Fitting an antibody to a strand-and-loop site on a DUF1707 domain-containing protein

An extended stretch of protein poses a mixed chemical problem. Its backbone amides and carbonyls need hydrogen-bond partners to replace water, its nonpolar side chains need cover, and its charged groups are costly to bury. The site here, on a DUF1707 domain-containing protein, presents all three, and the binder is an antibody Fv. All structures are generated by a model, and every effect on binding is predicted from them, not measured.

Target sequence: MTDGDQGLEPRVEPRAGDADRESVAERLRIAAGDGRIDVAELEDRLDRAYTAKTYTELDALVADLPDEPSTDSRPLVLKTHMSSIKQNGRWTVPRKIIAECKVLSIAIDFTEASCAHRDVTLEASCGTGNVRVLVPRGWTVRIDGSSTNTGHISNKATAPADPTAPTLTIIGHPRAGHIKIKQPRRPR

Starting design: VH: EVQLVESGGVVVQPGGSLRLSCAASGFSIEDVGISWVRQAPGKGLEWVSLIIVGIDAIYYADSVKGRFTISRDNSKNSLYLQMSSLRAEDTALYYCASYTYEVINGQSHPKAVWGKGTTVTVSS VL: DIQMTQSPSSLSASVGDRVTITCQASQVIKKYLNWYQQKPGKAPKLLIYDATSLETGVPSRFSGSGSGTDFTFTISSLQPEDIATYYCQQDHNFPLTFGPGTKVDIK

Computed backbone of the complex, before any changes:
């Protein structure tokens, strides 16, 4: 039995921080801007968000809103100077991802991710490190024309495209390092 | 849980040698840069050296060049600081320090990791 | 090497006071400046990175500003638990130099 019920997993009751409260507050403001809640309800939920102490309290404030805002207001932002970042395992793919590294590398693995979008953009830049991308077989990967230094961008996602799978558009700005896209080998 | 643990600090005589260890857990040393930072009694923090394992880059402060050598053992997820020609001014609490990262609300944040330090005393 | 200076070297203030510490780099370091707090007998604790960004769990009374060569660290309302030595550190170029520290005490 696979887990098909994302919102019902039990939560450990750790205390939420100020950044967590502000994140929920921003989701509420977006929902009001989209017309999903009115101004009076926004004010009430904002007050409750800023006084919440646990993740359970924060999650309740947005439970009747989409798990992700339907807007593209929240990219995934991966920035590092001297550490590697790995984004892998099960995660929800937003419409936009920003990856910036300097010395070491960023690895983004989509193979176990959930993606509801047909189109996803990755803006990637690197100094001496690399941005490495692993996409499922069937995804389409294209390199946007605004990319620079494209001799340092290698797209080896050559499996036949599935027309129902997402398209990943790469806007790449490598300097000394490389942006490398590949796919899992076909299982034997 | 991410952690750095230093060991090997003892009392040594001037001119002596000593090897400090820094063991990492909860993350791979290949994914980070790791510094040695020391603090003499009653003094400020002094950066000593850095290794960036992923690109085989090693840097030393001028005060220790030629006397200190960093090495690593990736299979033990550990770094070592080999100190030689020790002087009284090398007396200090030696920390290893690094950064890991967390992704919170769609943004990566550095998370500083410091050990508790290991004390080196150079005394006749 | 990039030399880092801090001012003042020490200060004493009352609970509730606004405390300001400055840090200067001998060369442009853009925004790549960290602020650490060190209490006696403890390892340094990162408070602020990239000049202005608070580490997770750091109280909002701490803030940082500046870029280039001139940086400021502020405690908006000094609390008794803020007694510590504060260090700036640049991580723009090697070696990753620290400032000499500012000792903060309560009157």
């Amino acid at each position: 039995m696979t887990d098909g019920d994302q919102g019902l997993e039990p939560r450990v009751e750790p205390r939420a921080g100020d950044a967590d409260r502000e994140s929920v507050a921003e989701r509420l403001r977006i929902a009001a801007g989209d017309g999903r809640i009115d101004v009076a309800e926004l004010e009430d939920r904002l007050d409750r968000a800023y006084t919440a102490k646990t993740y359970t309290e924060l999650d309740a404030l947005v439970a009747d809103l989409p798990d992700e805002p339907s807007t593209d207001s929240r990219p995934l932002v991966l920035k590092t100077h001297m550490s590697s970042i790995k984004q892998n395992g099960r995660w929800t793919v937003p419409r936009k991802i920003i990856a910036e590294c300097k010395v070491l590398s960023i690895a983004i693995d989509f193979t176990e991710a959930s993606c509801a979008h047909r189109d996803v953009t990755l803006e990637a830049s690197c100094g001496t490190g690399n941005v490495r991308v692993l996409v499922p077989r069937g995804w389409t990967v294209r390199i946007d024309g605004s990319s620079t230094n494209t001799g340092h961008i290698s797209n080896k996602a050559t499996a036949p495209a599935d027309p129902t799978a997402p398209t990943l558009t790469i806007i790449g700005h490598p300097r000394a390092g490389h942006i490398k896209i590949k796919q899992p080998r076909r299982p034997r | 849980e991410v952690q750095l643990v230093e060991s090997g600090g003892v009392v040594v005589q001037p001119g002596g040698s000593l090897r400090l260890s820094c063991a990492a857990s909860g993350f791979s040393i290949e994914d980070v840069g790791i510094s040695w930072v020391r603090q003499a009694p009653g003094k400020g923090l002094e950066w000593v050296s850095l290794i960036i394992v992923g690109i085989d880059a090693i840097y030393y402060a001028d005060s220790v060049k030629g006397r200190f050598t960093i090495s690593r053992d990736n299979s033990k997820n550990s770094l070592y600081l080999q100190m030689s020609s020790l002087r009284a001014e090398d007396t200090a609490l030696y920390y290893c320090a690094s950064y890991t990262y967390e992704v919170i609300n769609g943004q990566s944040h550095p998370k500083a990791v410091w050990g508790k330090g290991t004390t080196v005393t150079v005394s006749s | 090497d990039i030399q880092m200076t801090q001012s003042p070297s020490s200060l004493s203030a009352s609970v509730g006071d606004r405390v300001t510490i400055t840090c200067q780099a001998s060369q442009v370091i853009k925004k790549y400046l960290n602020w650490y707090q060190q209490k006696p007998g403890k390892a340094p604790k990162l408070l602020i990175y990239d000049a202005t960004s608070l580490e997770t769990g750091v109280p909002s009374r701490f803030s940082g500003s500046g870029s280039g060569t001139d940086f400021t660290f502020t405690i908006s309302s000094l609390q008794p638990e803020d007694i510590a030595t504060y260090y700036c550190q640049q991580d723009h170029n090697f070696p990753l130099t620290f400032g000499p520290g500012t000792k903060v005490d309560i009157k």

Numbering runs sequentially along each chain, without an antibody numbering scheme. Residues marked heavy or light belong to the antibody. Each candidate is built on and compared with the current lead, which at first is the starting design.

1. What follows from heavy Y99W + Y101F, both in CDR-H3? Prediction: the pair is predicted to weaken binding greatly. Heavy Y99 has a backbone hydrogen bond to target S83, while heavy Y101 rests on target S84 and I85 and hydrogen-bonds to the backbone of target K86. The candidate has no reliable placement. Tryptophan adds bulk and phenylalanine lacks the hydroxyl, and either could be responsible.

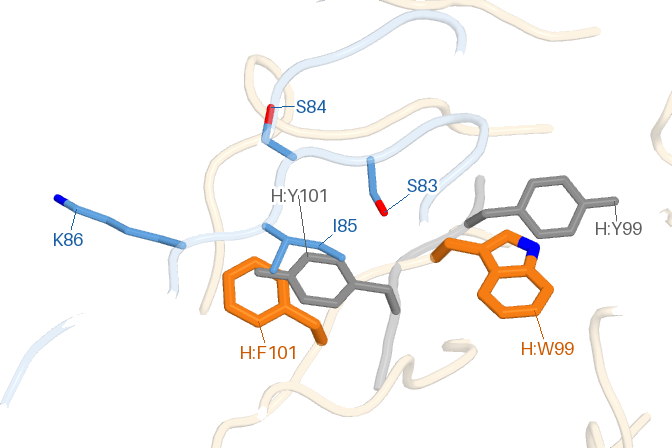
Heavy Y99W + Y101F near target S83, S84, I85 and K86, with old side chains gray, new ones orange and target residues blue. Here and below, any dashes link polar atoms that lie close in one sampled model; the discussion ignores those that don't recur across predictions.

2. How does light F94K, in CDR-L3, fare? Prediction: by the model, it is far less likely to bind. The phenylalanine lies against target M82, and with lysine the model finds no dependable arrangement. A charged amine is probably a poor neighbour for the nonpolar methionine side chain.

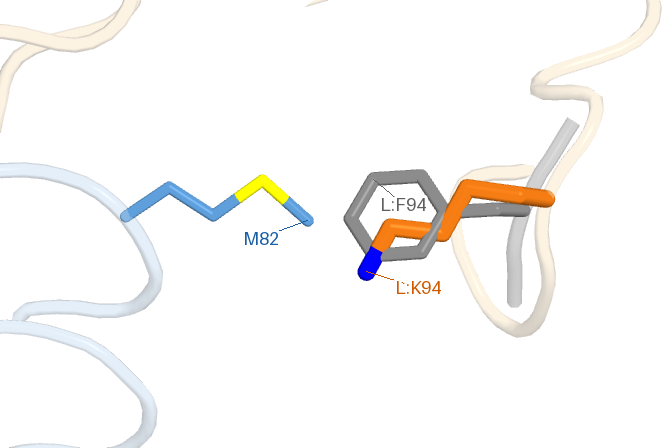
Light F94K beside target M82.

3. What does heavy V32L do in CDR-H1? Prediction: this replacement is predicted to impair binding severely. The valine only grazes target M82, S83 and L104, yet leucine leaves the complex poorly defined. Such faint contacts do not explain the result. The longer side chain may disturb a loop whose neighbouring residues, heavy D31 and G33, bond to the target backbone.

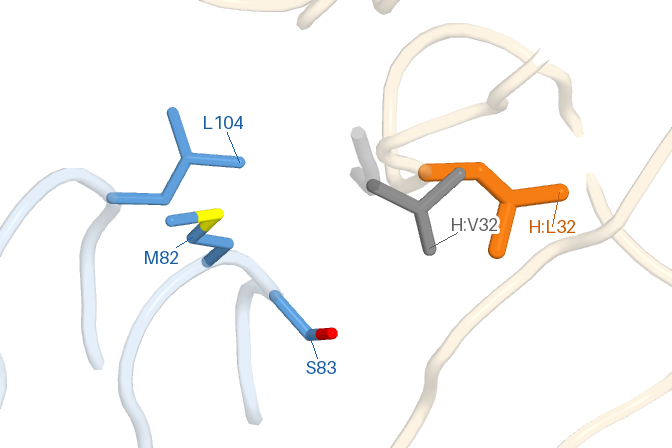
Heavy V32L near target M82, S83 and L104.

4. What is the effect of heavy D31L + I52V + I104R, one in each heavy CDR? Prediction: binding is predicted to weaken sharply. Heavy D31 touches target S84 and pairs with its backbone, heavy I52 covers target V103 and L104, and heavy I104 has no consistent contact. No trustworthy complex emerges. Lost polarity, reduced nonpolar cover and added positive charge near a basic site are all possible causes.

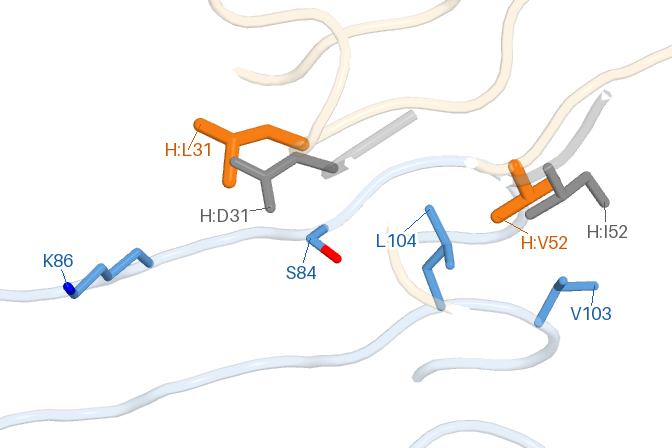
Heavy D31L and I52V with target S84, K86, V103 and L104.

5. What happens with heavy Y101L alone? Prediction: the model makes it much less likely to bind. In place of the tyrosine's contacts with target S84, I85 and K86, there is no settled interface. Leucine is nonpolar but has neither a flat ring nor a hydroxyl, so nonpolar character alone appears insufficient here.

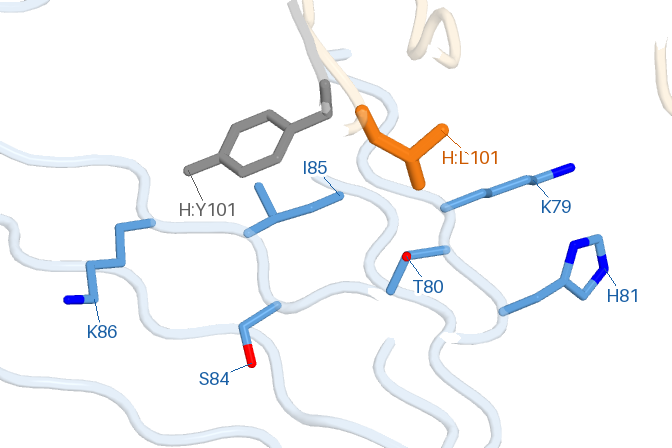
Heavy Y101L among target K79, T80, H81, S84, I85 and K86.

6. How does heavy I55L + Y101S, in CDR-H2 and CDR-H3, compare? Prediction: it is predicted to impair binding heavily. Heavy I55 only brushes target V103 and L104, whereas heavy Y101 both packs and hydrogen-bonds. The candidate cannot be placed with confidence. Serine keeps a hydroxyl but lacks tyrosine's reach and surface, a plausible cause, although heavy I55L may also contribute.

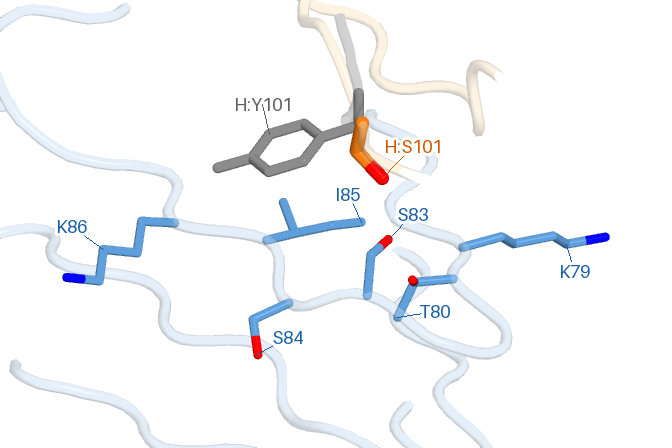
Heavy Y101S near target K79, T80, S83, S84, I85 and K86.

7. What comes of heavy Y101N? Prediction: it is predicted to weaken binding by a wide margin. Asparagine can form hydrogen bonds, but it offers little surface to target S84 and I85, and the binding arrangement is again uncertain. Taken with leucine, this suggests that the position needs tyrosine's combination of ring and polar tip.

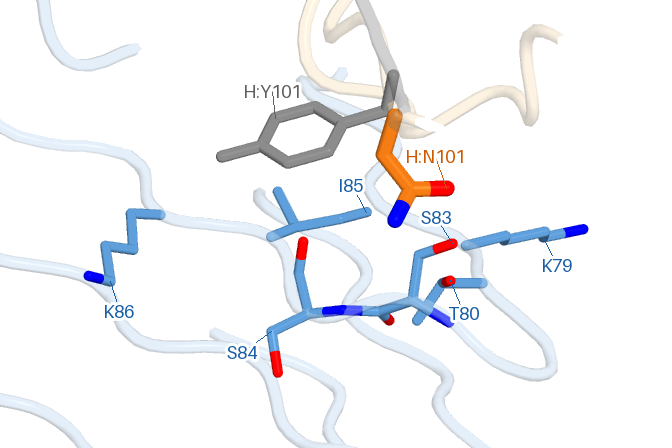
Heavy Y101N near target K79, T80, S83, S84, I85 and K86.

8. What does heavy G106N do in CDR-H3? Prediction: it is predicted to strengthen binding greatly. Glycine offers only a backbone pairing with target V77. Asparagine keeps that, hydrogen-bonds to the backbone of target T71 and R74, and lies against target R74 and L76. Its amide probably satisfies backbone groups that glycine cannot reach. Elsewhere, heavy Y101 gains a hydrogen bond to target T80, and heavy Q107 loosens from target V77. This candidate becomes the current lead.

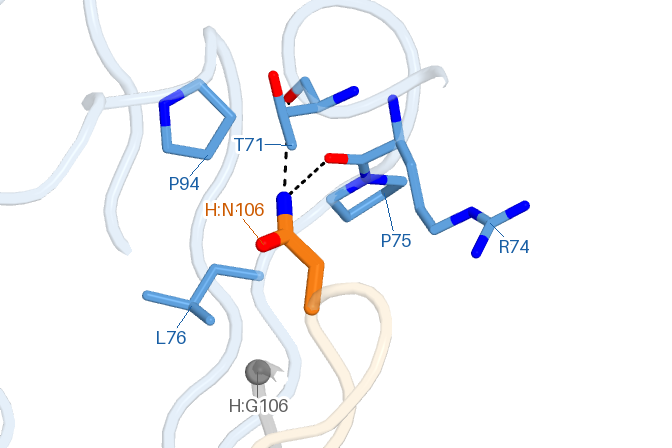
Heavy G106N with target T71, R74, P75, L76 and P94.

9. How does heavy I55V fare? Prediction: binding is predicted to stay about the same. Both residues merely skim target V103 and L104, so one carbon fewer probably costs little. Heavy Q107 returns to target V77, and heavy Y101 loses its bond to target T80. The replacement is not kept.

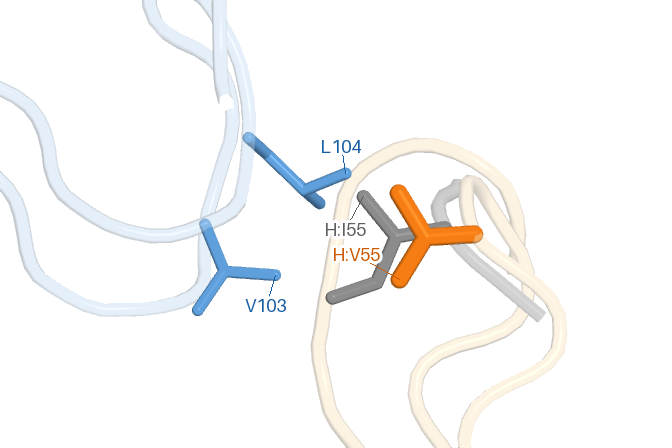
Heavy I55V beside target V103 and L104.

10. What results from heavy I52M + light Y32S, the latter in CDR-L1? Prediction: by the model, it is about as likely to bind as the current lead. Methionine covers target V103 and L104 as isoleucine does, while serine gives up the tyrosine's contact with target H81 and just reaches target K102. The antibody shifts: heavy D31 forms a salt bridge with target K86, and heavy Y101 trades target T80 and S83 for the K86 backbone. Gains and losses may cancel, and the current lead stands.

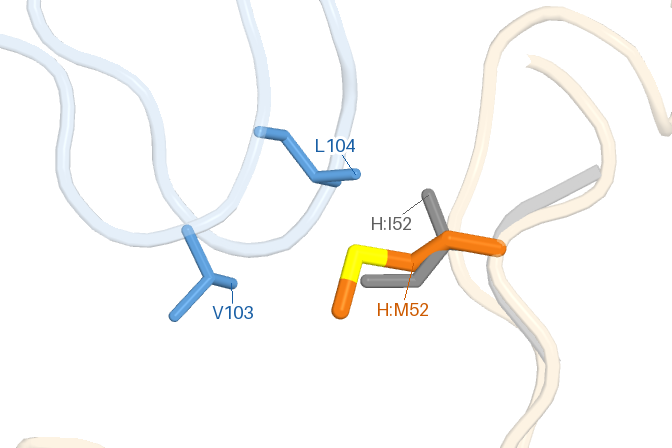
Heavy I52M beside target V103 and L104.

11. What is the effect of heavy Q107I + light F94L + light P95T, across both CDR3 loops? Prediction: the combination is predicted to improve binding. Isoleucine settles against target V77, which glutamine hardly touches, a sensible nonpolar match. Leucine preserves the contact with target M82, and light position 95 has no regular contact before or after. Heavy Y101 exchanges target T80 for the K86 backbone, and heavy Y99 loses its bond to target S83. No single replacement can be credited, and all three enter the current lead.

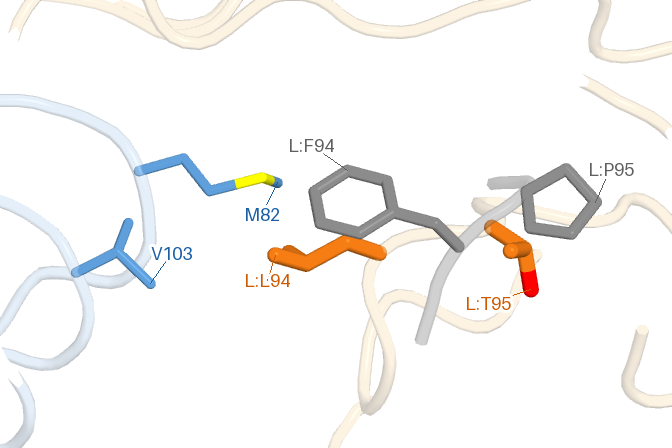
Light F94L + P95T near target M82 and V103.

12. What follows from heavy G54S + S108N, in CDR-H2 and CDR-H3? Prediction: the pair is far less likely to bind, by the model. Heavy G54 sits at the edge of target L104. Heavy S108 pairs backbones with target V77, hydrogen-bonds to the V77 and K79 backbone, and touches target L78. The candidate yields no credible complex. Both replacements add bulk, so crowding at either position is possible.

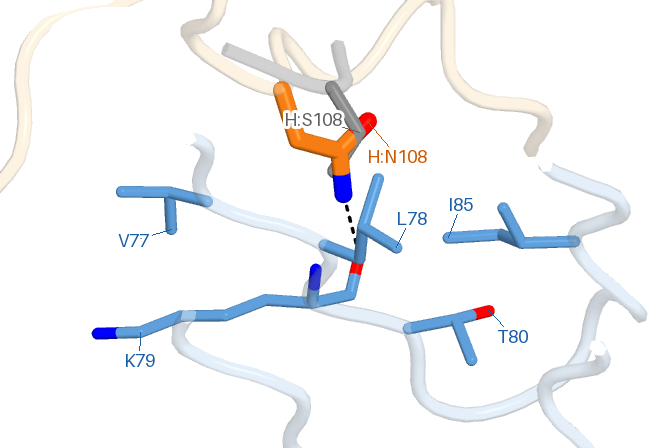
Heavy S108N with target V77, L78, K79, T80 and I85.

13. How does heavy D31T + N105D compare? Prediction: it is predicted to strengthen binding. Threonine keeps the backbone pairing with target S84 but loses the packing there. Aspartate, like asparagine, only grazes target R74, so its charge may help but no salt bridge appears. Heavy V32, Y99 and P110 gain contacts with target S83, M82 and H81 respectively, while heavy I52 leaves target V103 and light L96 leaves M82. The contacts give no clear cause. Both replacements pass into the current lead.

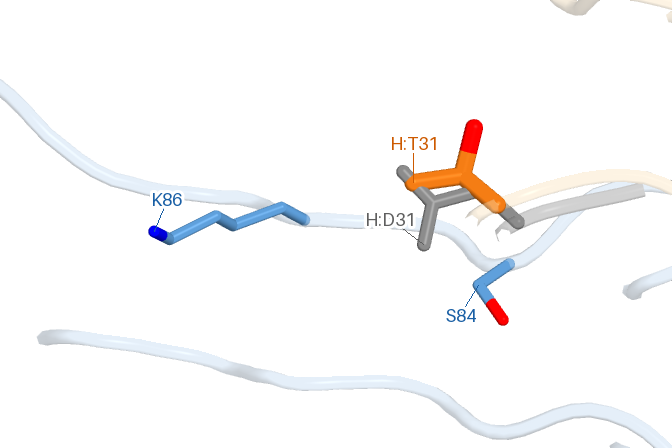
Heavy D31T beside target S84 and K86.

14. What happens with heavy Y99E + light D91G, in the two CDR3 loops? Prediction: the modelled likelihood of binding is essentially unchanged. Glutamate keeps the tyrosine's contact with target M82, adds target H81, and hydrogen-bonds to the backbone of target M82 and S83. Light G91 makes a backbone hydrogen bond to target K102, where aspartate has no lasting contact. The cost of burying a carboxylate may offset these additions. Neither replacement is carried forward.

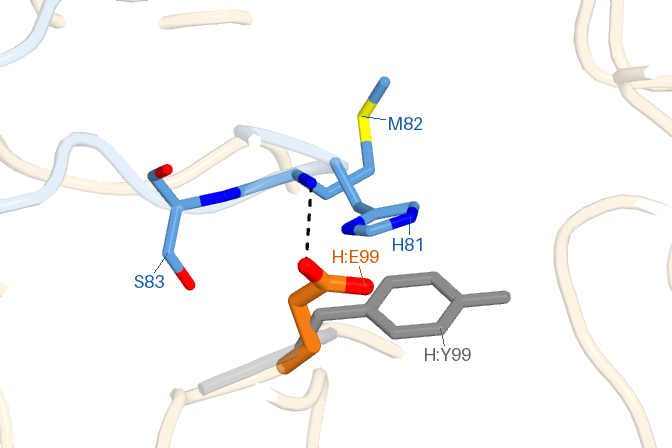
Heavy Y99E with target H81, M82 and S83.

15. What does heavy N106G do in the current lead? Prediction: it is predicted to impair binding greatly. The backbone pairing with target V77 survives, but the bonds to target T71 and R74 and the packing on T71 and L76 disappear. Other contacts rearrange, and heavy Y101 loses its bond to target K86. This mirrors candidate 8 and supports a direct role for the asparagine side chain, which stays.

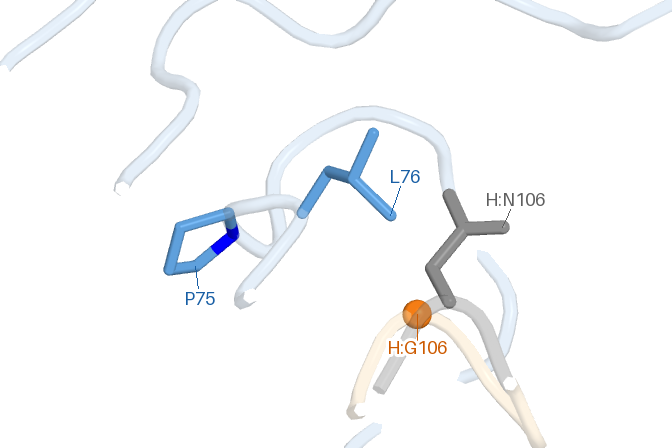
Heavy N106G near target P75 and L76.

16. How does heavy S108A + P110L, both in CDR-H3, fare? Prediction: binding is predicted to weaken substantially. Serine's contacts with target V77, L78 and K79 give way to a backbone bond from alanine to target Q87. Proline rests on target H81, whereas leucine only brushes target K79 and I85. The antibody shifts, and heavy N106 loses its bond to target T71. Removing either the hydroxyl or the rigid proline could unseat the loop.

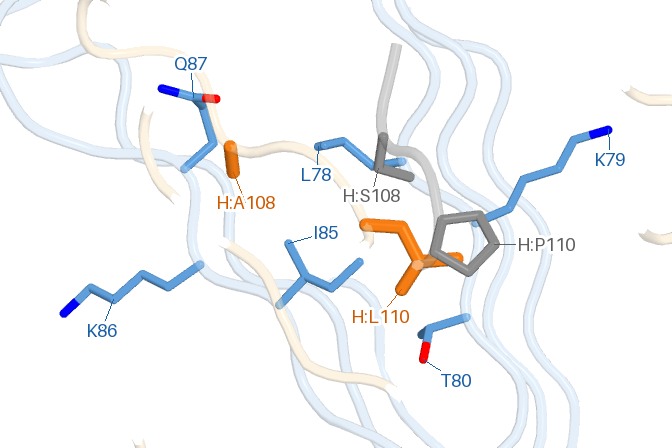
Heavy S108A + P110L near target L78, K79, T80, I85, K86 and Q87.

17. What comes of heavy T31V + heavy S108T + light Y49F, the last in the framework? Prediction: the model finds it much less likely to bind. Valine keeps the backbone pairing with target S84. Threonine keeps serine's hydrogen bonds but packs on target K79 and I85 instead of L78. Phenylalanine loses the tyrosine's contact with target H81. Either altered contact could matter, though the size of the loss is not well explained. The current lead is retained.

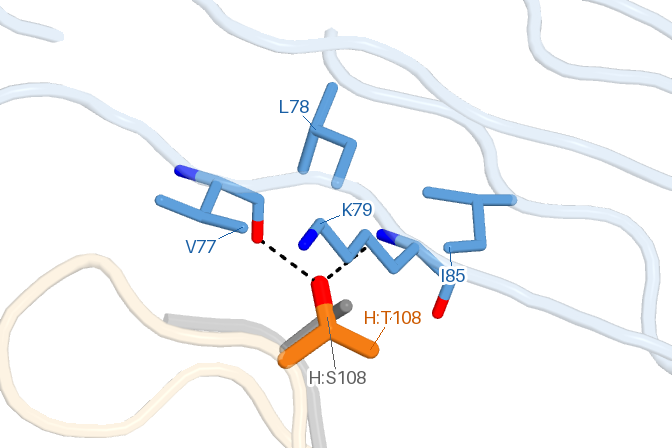
Heavy S108T with target V77, L78, K79 and I85.

The best design overall is candidate 13, carrying heavy D31T + N105D + G106N + Q107I and light F94L + P95T. It is predicted to bind far more strongly than the starting design, with a confidently modelled interface.

Final design: VH: EVQLVESGGVVVQPGGSLRLSCAASGFSIETVGISWVRQAPGKGLEWVSLIIVGIDAIYYADSVKGRFTISRDNSKNSLYLQMSSLRAEDTALYYCASYTYEVIDNISHPKAVWGKGTTVTVSS VL: DIQMTQSPSSLSASVGDRVTITCQASQVIKKYLNWYQQKPGKAPKLLIYDATSLETGVPSRFSGSGSGTDFTFTISSLQPEDIATYYCQQDHNLTLTFGPGTKVDIK

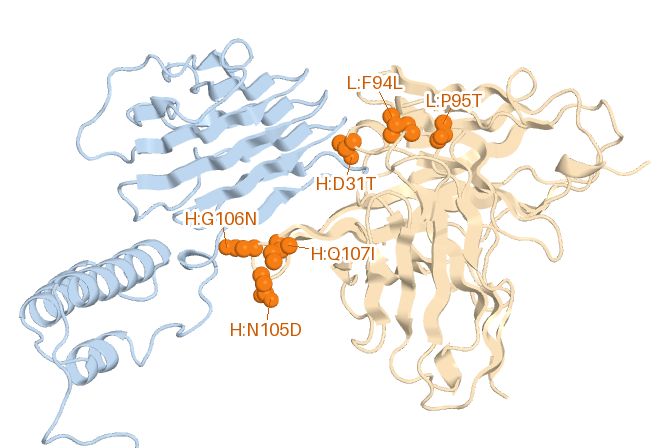
The whole final complex, with the target pale blue, the binder pale orange and side chains that differ from the start as orange spheres.

The predictions favor a binder that pairs with this target's backbone: heavy 106 and 108 with target V77, and heavy 31 and 33 with target S84 and M82. The best-supported side chains are asparagine at heavy 106, reaching the backbone of target T71 and R74, and tyrosine at heavy 101, covering target I85 and bonding to K86. Serine is the safest choice at heavy 108, although its alternatives all come with other replacements.

Around these bonds, the predictions favor nonpolar cover: isoleucine at heavy 107 for target V77, isoleucine or methionine at heavy 52 for target L104, and leucine or phenylalanine at light 94 near target M82. Heavy P110 and light Y49, both against target H81, are worth keeping on less direct evidence. The clearest things to avoid are glycine at heavy 106, leucine or asparagine at heavy 101, leucine at heavy 32 and lysine at light 94.